The starting design was an antibody Fv modelled against RsfS, a ribosomal silencing factor from Alphaproteobacteria. Its heavy chain covered a largely hydrophobic face of the target's β-sheet, while its light chain lay against an adjoining helix. All structures and outcomes here were predicted by computation, and none was measured.

Target sequence: MIPPSSTLADRVYAFLDENKALDIVKIDLEGKSAFADAMIVANGTSGRFVKNLADKLKEFFHKNGYTDIHIEGTTTCDWVLVDGHDVIVHLFRPEIRELYNLEKMWSADFKHVSEA

Starting design: VH: QVQLQESGPGLVQPSQSLSITCTVSGFSLLKYFVHWVRQSPGKGLEWLGVIDLFEQARYNAAFISRLSISKDNSKSQVFFKMNSLQTNDTAIYFCVRQSLATLGLEYWGQGTLVTVSA VL: DVLMTQTPLSLPVSLGDQASISCRSSQTAAELDGKSFLEWYLQKPGQSPKLLIYKASNRVSGVPDRFSGSGSGTDFTLKISRVEAADLGVYYCFQTNRDQRTFGGGTKLEIK

Predicted starting complex, target first:
Amino acid sequence: MIPPSSTLADRVYAFLDENKALDIVKIDLEGKSAFADAMIVANGTSGRFVKNLADKLKEFFHKNGYTDIHIEGTTTCDWVLVDGHDVIVHLFRPEIRELYNLEKMWSADFKHVSEA
Amino acid sequence: QVQLQESGPGLVQPSQSLSITCTVSGFSLLKYFVHWVRQSPGKGLEWLGVIDLFEQARYNAAFISRLSISKDNSKSQVFFKMNSLQTNDTAIYFCVRQSLATLGLEYWGQGTLVTVSA
Amino acid sequence: DVLMTQTPLSLPVSLGDQASISCRSSQTAAELDGKSFLEWYLQKPGQSPKLLIYKASNRVSGVPDRFSGSGSGTDFTLKISRVEAADLGVYYCFQTNRDQRTFGGGTKLEIK
């Protein structure tokens, strides 16, 4: 009997939550992408916090056997991409989610997808 | 290498619809916003809209009633459709990838000229 | 709706001159950490627009320091301290505020 195992996406979600990232949303990309299994979006309250989350997340990916992790956006840390290959992570300042009018989508569609 | 390439009809008659496909390479549509911008003869640049990470589009208010933007992440394609064209819609149409380093419009396609003429 | 007004529409110069281009927004520009989301682009003939300045005053890597942006609120300025032939073309400002993104009408920098 093989027990259910956690996905990399589930472990990344848990890691971000443990490290106090806010408003974490996990989006399953099955059938929508040939390149990645999931996309995760989260907030950090400051540029310094976003930078720290990205660095810790890169280390987390390395500890899980993923190398050559690409990080973009660290010049300003307003919006940072951490490309974990199978899991794509977007870290935002909350003000940037508001600037791009992204925050409203969490309450309806993605909240439902995350619970499923 | 980041590339965007627009493919459109070239010539469109008034009142017809315009469809342009932007094919991207060197990046994933899961990672970046893609914008649409046009430039008409004698006019400057006009921002038309954007497709976000979540396949939701935002539009310039002047175009919202006749413009639709969508994408297919697995095909690396962004689709632009505008209805009810008039002669003043003659322009070069660009798809543009937003930069994460600057949050600005840094990666432009070569543009496709669309002429609206009877 | 946010309107962006650029002045002048045409700016004739001699090489080596200082040039100054103004951009005024009908609404206060969006800000983060005291910096406005206002950008400056240069379009040279036959080319796509190129980003020069972001967040009102930050030069993109590779842009010469003779280009400087300033301003906040509704009023923004791009200055070029010594105009070179490579600087000729049309300059556009661009603002982002939620779902509203707006280019200015453009300023053509050209030889007298």

Numbering runs sequentially along each chain. Antibody residues are marked heavy or light, and all others belong to the target.

## Design 1: heavy 33 and 56

Heavy Phe33→Ala + heavy Gln56→Tyr made predicted binding far weaker. Heavy Phe33 had rested against target Trp79, Tyr100 and Leu102, and heavy Gln56 against Met105. The mutant could not be placed reliably on the target. Removing a ring from that hydrophobic cluster was a plausible cause, but the two mutations were not separated.

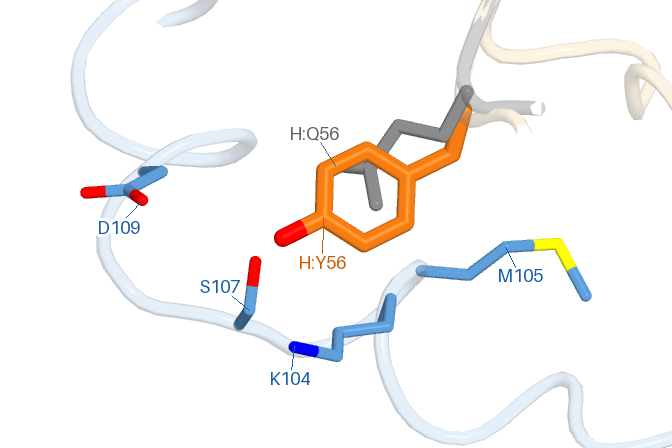
Heavy Gln56→Tyr near target Lys104 and Met105, with the old side chain gray, the new one orange and target residues blue. These views use one predicted model apiece and draw its polar contacts as dashes; a bond that most other predictions lack is treated as absent in the text.

## Design 2: heavy 100

Heavy Leu100→Ile strengthened predicted binding and gave the new working design. In CDR-H3, leucine had touched target Glu72, Trp79 and Leu81; isoleucine kept the two hydrophobic partners. Branching nearer the backbone may have suited the loop at this stage, though the contacts did not explain the gain.

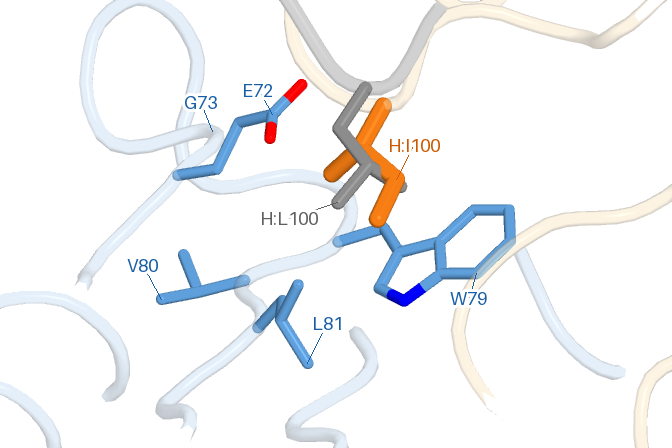
Heavy Leu100→Ile beside target Glu72, Trp79 and Leu81.

## Design 3: heavy 30 and 54

Heavy Leu30→Ser + heavy Phe54→Leu was expected to hurt and was dropped. Serine preserved a backbone hydrogen bond to target His90 but gave up packing against Leu29, Met39 and Ile88. In CDR-H2, heavy Leu54 still reached Ile27, Met39 and Met105, but no longer Val41 or Phe110. Both mutations reduced hydrophobic coverage, so either could have been responsible.

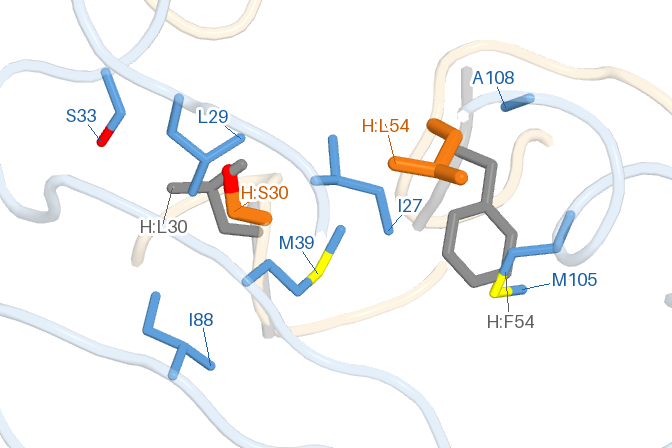
Heavy Leu30→Ser + heavy Phe54→Leu among target Ile27, Leu29, Met39, Ile88 and Met105.

## Design 4: heavy 33 and light 37

The predicted effect of heavy Phe33→Trp + light Phe37→Ile was negative, and neither was kept. Tryptophan met the same partners as phenylalanine, while isoleucine lost the light-chain ring's packing on target Ile96 and Leu99. Nearby, heavy Leu53 lost contact with Trp79, and heavy Gln98 its hydrogen bond to Tyr100. Crowding at one site, a gap at the other, or both may have contributed.

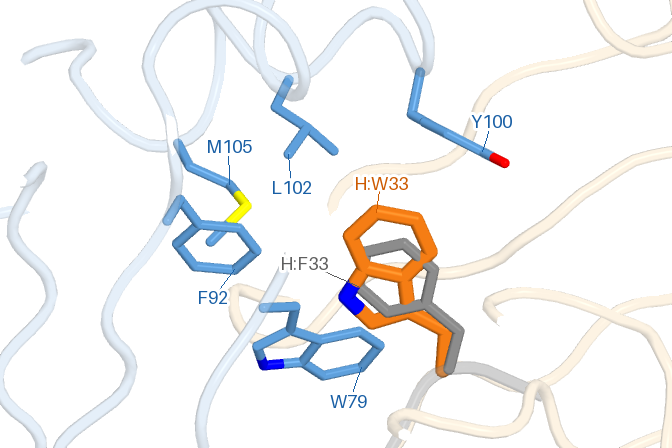
Heavy Phe33→Trp with target Trp79, Tyr100 and Leu102.

## Design 5: heavy 58

Heavy Arg58→Gln left predicted binding about the same, so the working design stood. This CDR-H2 position exchanged a hydrogen bond to the backbone of target Asn101 for packing against Tyr100, suggesting that arginine's charge and reach were dispensable.

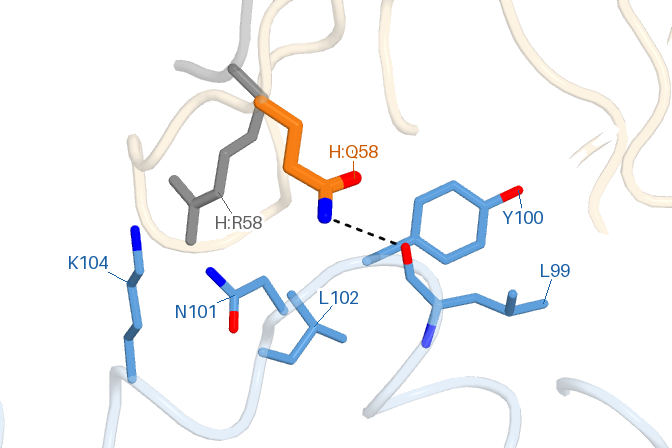
Heavy Arg58→Gln near target Tyr100 and Asn101.

## Design 6: heavy 101 and light 98

Heavy Ala101→Asp + light Arg98→Lys was expected to help, and both entered the working design. Alanine had only grazed a target loop. Aspartate hydrogen-bonded to its backbone at Gly73 and Thr74 and lay against Gly73 and Thr75, despite the like charge of nearby Glu72. In CDR-L3, lysine lost arginine's hydrogen bonds to the backbone of target Glu98 and Leu99.

A carboxylate readily accepts hydrogen bonds from backbone amides, which made the new loop contacts an attractive explanation. Neither mutation was tried alone, however.

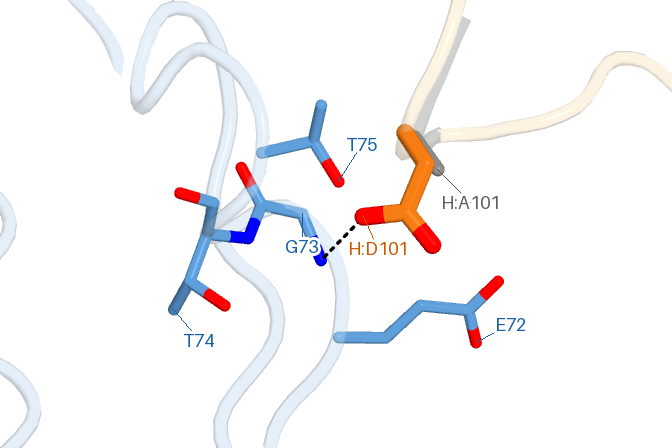
Heavy Ala101→Asp beside target Glu72, Gly73, Thr74 and Thr75.

## Design 7: heavy 58 and light 54

With heavy Arg58→Gln + light Tyr54→Met, predicted binding was stronger, and the pair was carried forward. Arginine had leaned on target Asn101, which glutamine only skimmed. In the light framework, tyrosine had brushed Thr75 and Thr76, and methionine brushed only Thr76. These marginal contacts did not explain the gain. Glutamine's earlier neutrality pointed toward methionine, but the background had since changed.

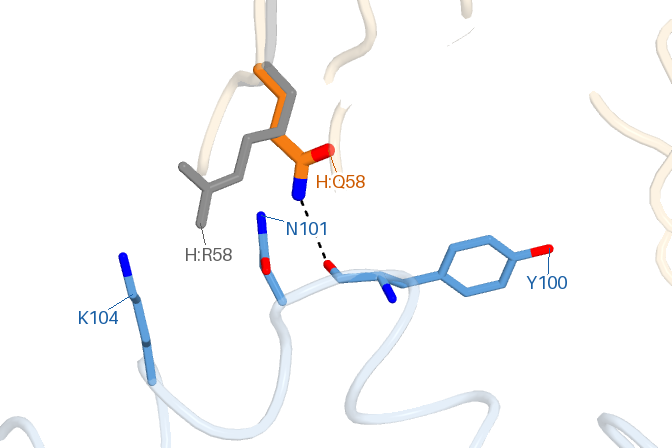
Heavy Arg58→Gln with target Tyr100, Asn101 and Lys104.

## Design 8: heavy 32 and 100

Heavy Tyr32→His + heavy Ile100→Leu had a neutral predicted effect and was not adopted. Histidine lost tyrosine's hydrogen bond to target Glu72. Leucine touched Glu72, Trp79 and Leu81, as isoleucine by now also did. New hydrogen bonds from heavy Asp101 to Thr75 may have offset the loss.

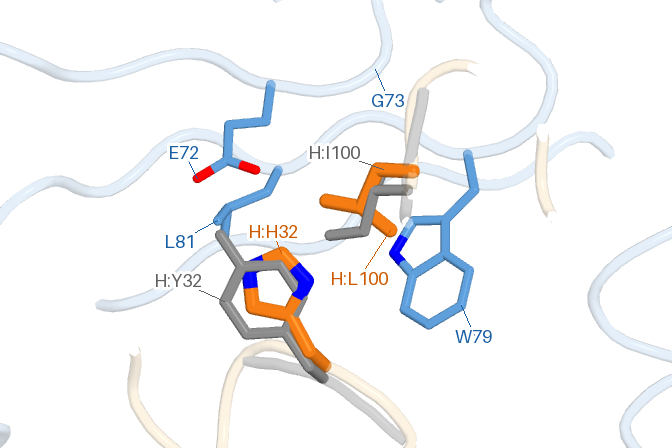
Heavy Tyr32→His + heavy Ile100→Leu near target Glu72, Trp79 and Leu81.

## Design 9: heavy 52 and light 37

Heavy Asp52→Trp + light Phe37→Val was expected to hurt badly and was discarded. Tryptophan kept target Leu102 and added Met105, while valine kept Leu99 but lost Ile96. Heavy Leu53 and heavy Phe54 each lost a hydrophobic partner, and heavy Arg97 lost its salt bridge to Glu72. The bulky indole may have displaced its neighbours, although shrinking light Phe37, as in design 4, could also have been costly.

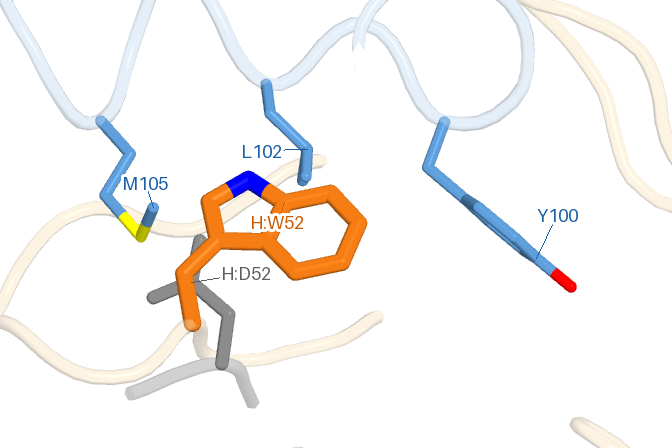
Heavy Asp52→Trp beside target Tyr100, Leu102 and Met105.

## Design 10: heavy 100

Heavy Ile100→Leu alone left predicted binding essentially unchanged, and isoleucine stayed. Both isomers covered target Glu72, Trp79 and Leu81. The advantage of isoleucine in design 2 therefore seemed to depend on the surrounding sequence.

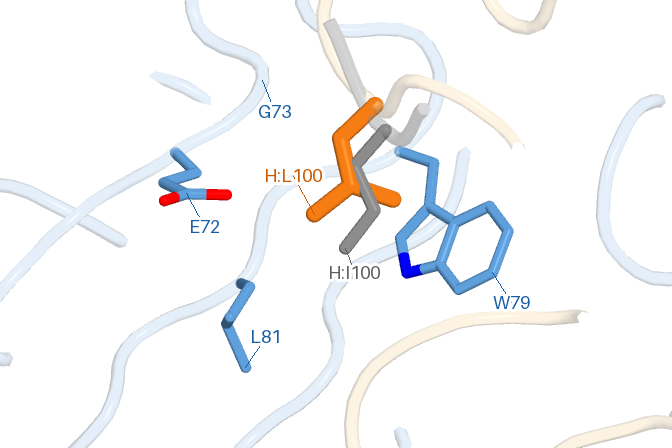
Heavy Ile100→Leu with target Glu72, Trp79 and Leu81.

## Design 11: light 32 and 101

Light Leu32→Tyr + light Arg101→Asn was expected neither to help nor to hurt, and was set aside. In CDR-L1, tyrosine retained target Glu95 and Ile96, trading Asp78 and Arg93 for Leu99 and a hydrogen bond to the Glu95 backbone, perhaps an even exchange. Arginine had scarcely reached Tyr100, and asparagine made no lasting contact.

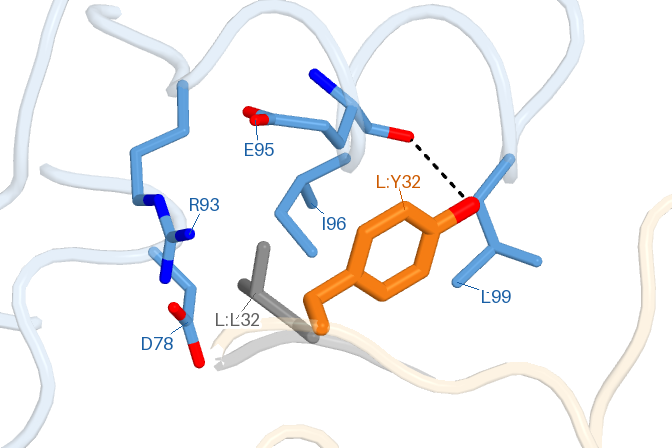
Light Leu32→Tyr among target Asp78, Arg93, Glu95, Ile96 and Leu99.

## Design 12: heavy 32

Heavy Tyr32→His alone made no appreciable difference to predicted binding, so tyrosine remained. The hydrogen bond to target Glu72 disappeared again, but so did the close approach of heavy Asp101 to that same negative charge. The bond was apparently either minor or compensated.

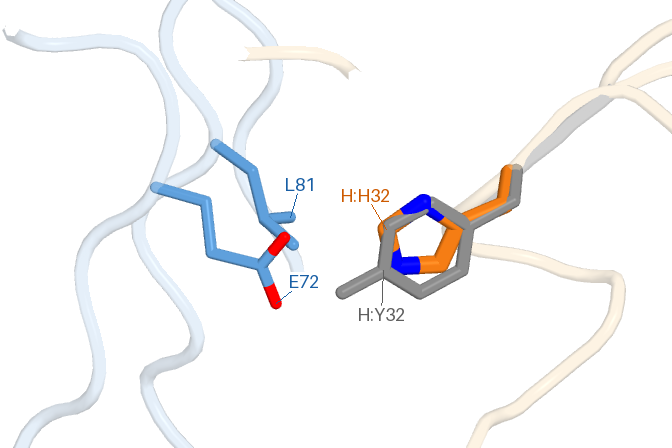
Heavy Tyr32→His near target Glu72 and Leu81.

## Design 13: heavy 101 and 103

The predicted effect of heavy Asp101→Tyr + heavy Leu103→Ile was strongly negative, and the working design was retained. Tyrosine rested on target Thr75 without aspartate's hydrogen bond to the Gly73 backbone. Isoleucine touched Asp78 and Tyr100 instead of Trp79, and the salt bridge from heavy Arg97 to Glu72 vanished. Losing these CDR-H3 anchors probably outweighed any relief of charge repulsion, though neither mutation could be blamed individually.

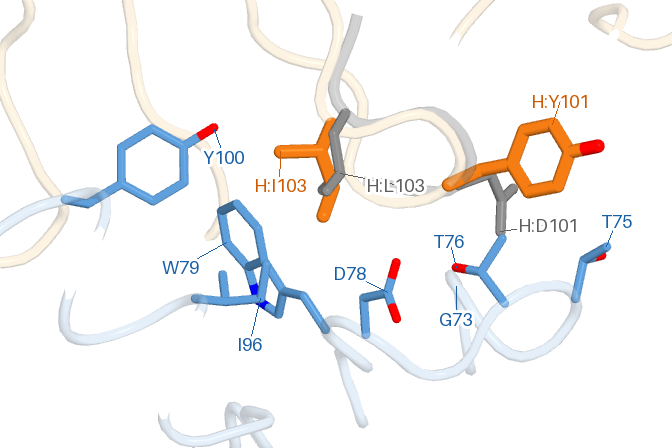
Heavy Asp101→Tyr + heavy Leu103→Ile with target Gly73, Thr75, Asp78, Trp79 and Tyr100.

## Design 14: heavy 33

Heavy Phe33→Ile weakened predicted binding and was not kept. Isoleucine still met target Trp79 and Tyr100 but missed Leu102, and heavy Arg97 again lost its salt bridge. This single mutation suggested that hydrophobicity alone was insufficient here, and that the flat ring's shape and reach mattered.

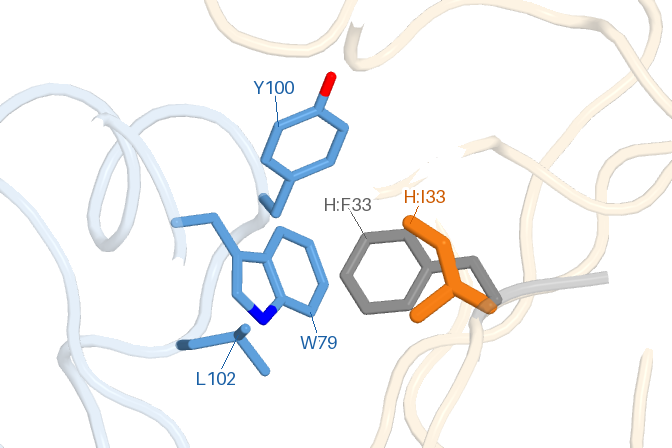
Heavy Phe33→Ile beside target Trp79, Tyr100 and Leu102.

## What the predictions favored

Design 7 was the best overall, with far stronger predicted binding than the start and a confidently modelled interface. It carried heavy Arg58→Gln + heavy Leu100→Ile + heavy Ala101→Asp + light Tyr54→Met + light Arg98→Lys.

Final design: VH: QVQLQESGPGLVQPSQSLSITCTVSGFSLLKYFVHWVRQSPGKGLEWLGVIDLFEQAQYNAAFISRLSISKDNSKSQVFFKMNSLQTNDTAIYFCVRQSIDTLGLEYWGQGTLVTVSA VL: DVLMTQTPLSLPVSLGDQASISCRSSQTAAELDGKSFLEWYLQKPGQSPKLLIMKASNRVSGVPDRFSGSGSGTDFTLKISRVEAADLGVYYCFQTNKDQRTFGGGTKLEIK

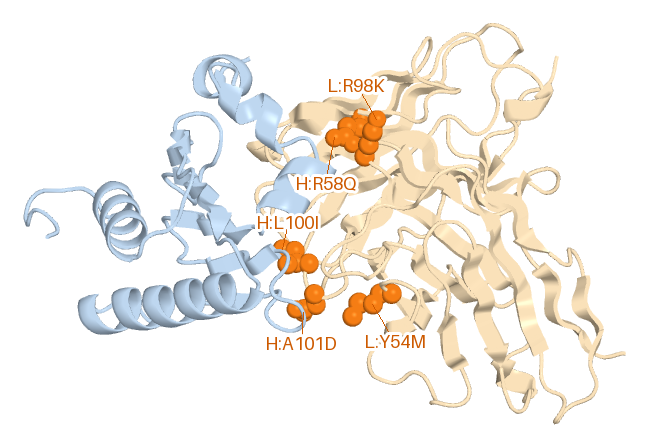
The final complex, with the target pale blue, the antibody pale orange and side chains differing from the start as orange spheres.

The predictions favored a closely fitted hydrophobic centre, most clearly phenylalanine at heavy 33 against target Trp79, Tyr100 and Leu102. Paired mutations also supported keeping leucines at heavy 30 and heavy 103, and phenylalanines at heavy 54 and light 37. Heavy 100 ultimately accepted either isoleucine or leucine.

Around that centre, the favored design placed aspartate at heavy 101 against the Gly73 backbone and held salt bridges to target Glu72, Asp78, Asp83 and Arg93, though those bridges were never tested directly. Heavy 32, heavy 58, light 32 and light 101 tolerated the replacements tried. The predictions argued against combinations that shrank the hydrophobic anchors, introduced tryptophan at heavy 33 or heavy 52, or loosened CDR-H3's hold on target Gly73 and Trp79.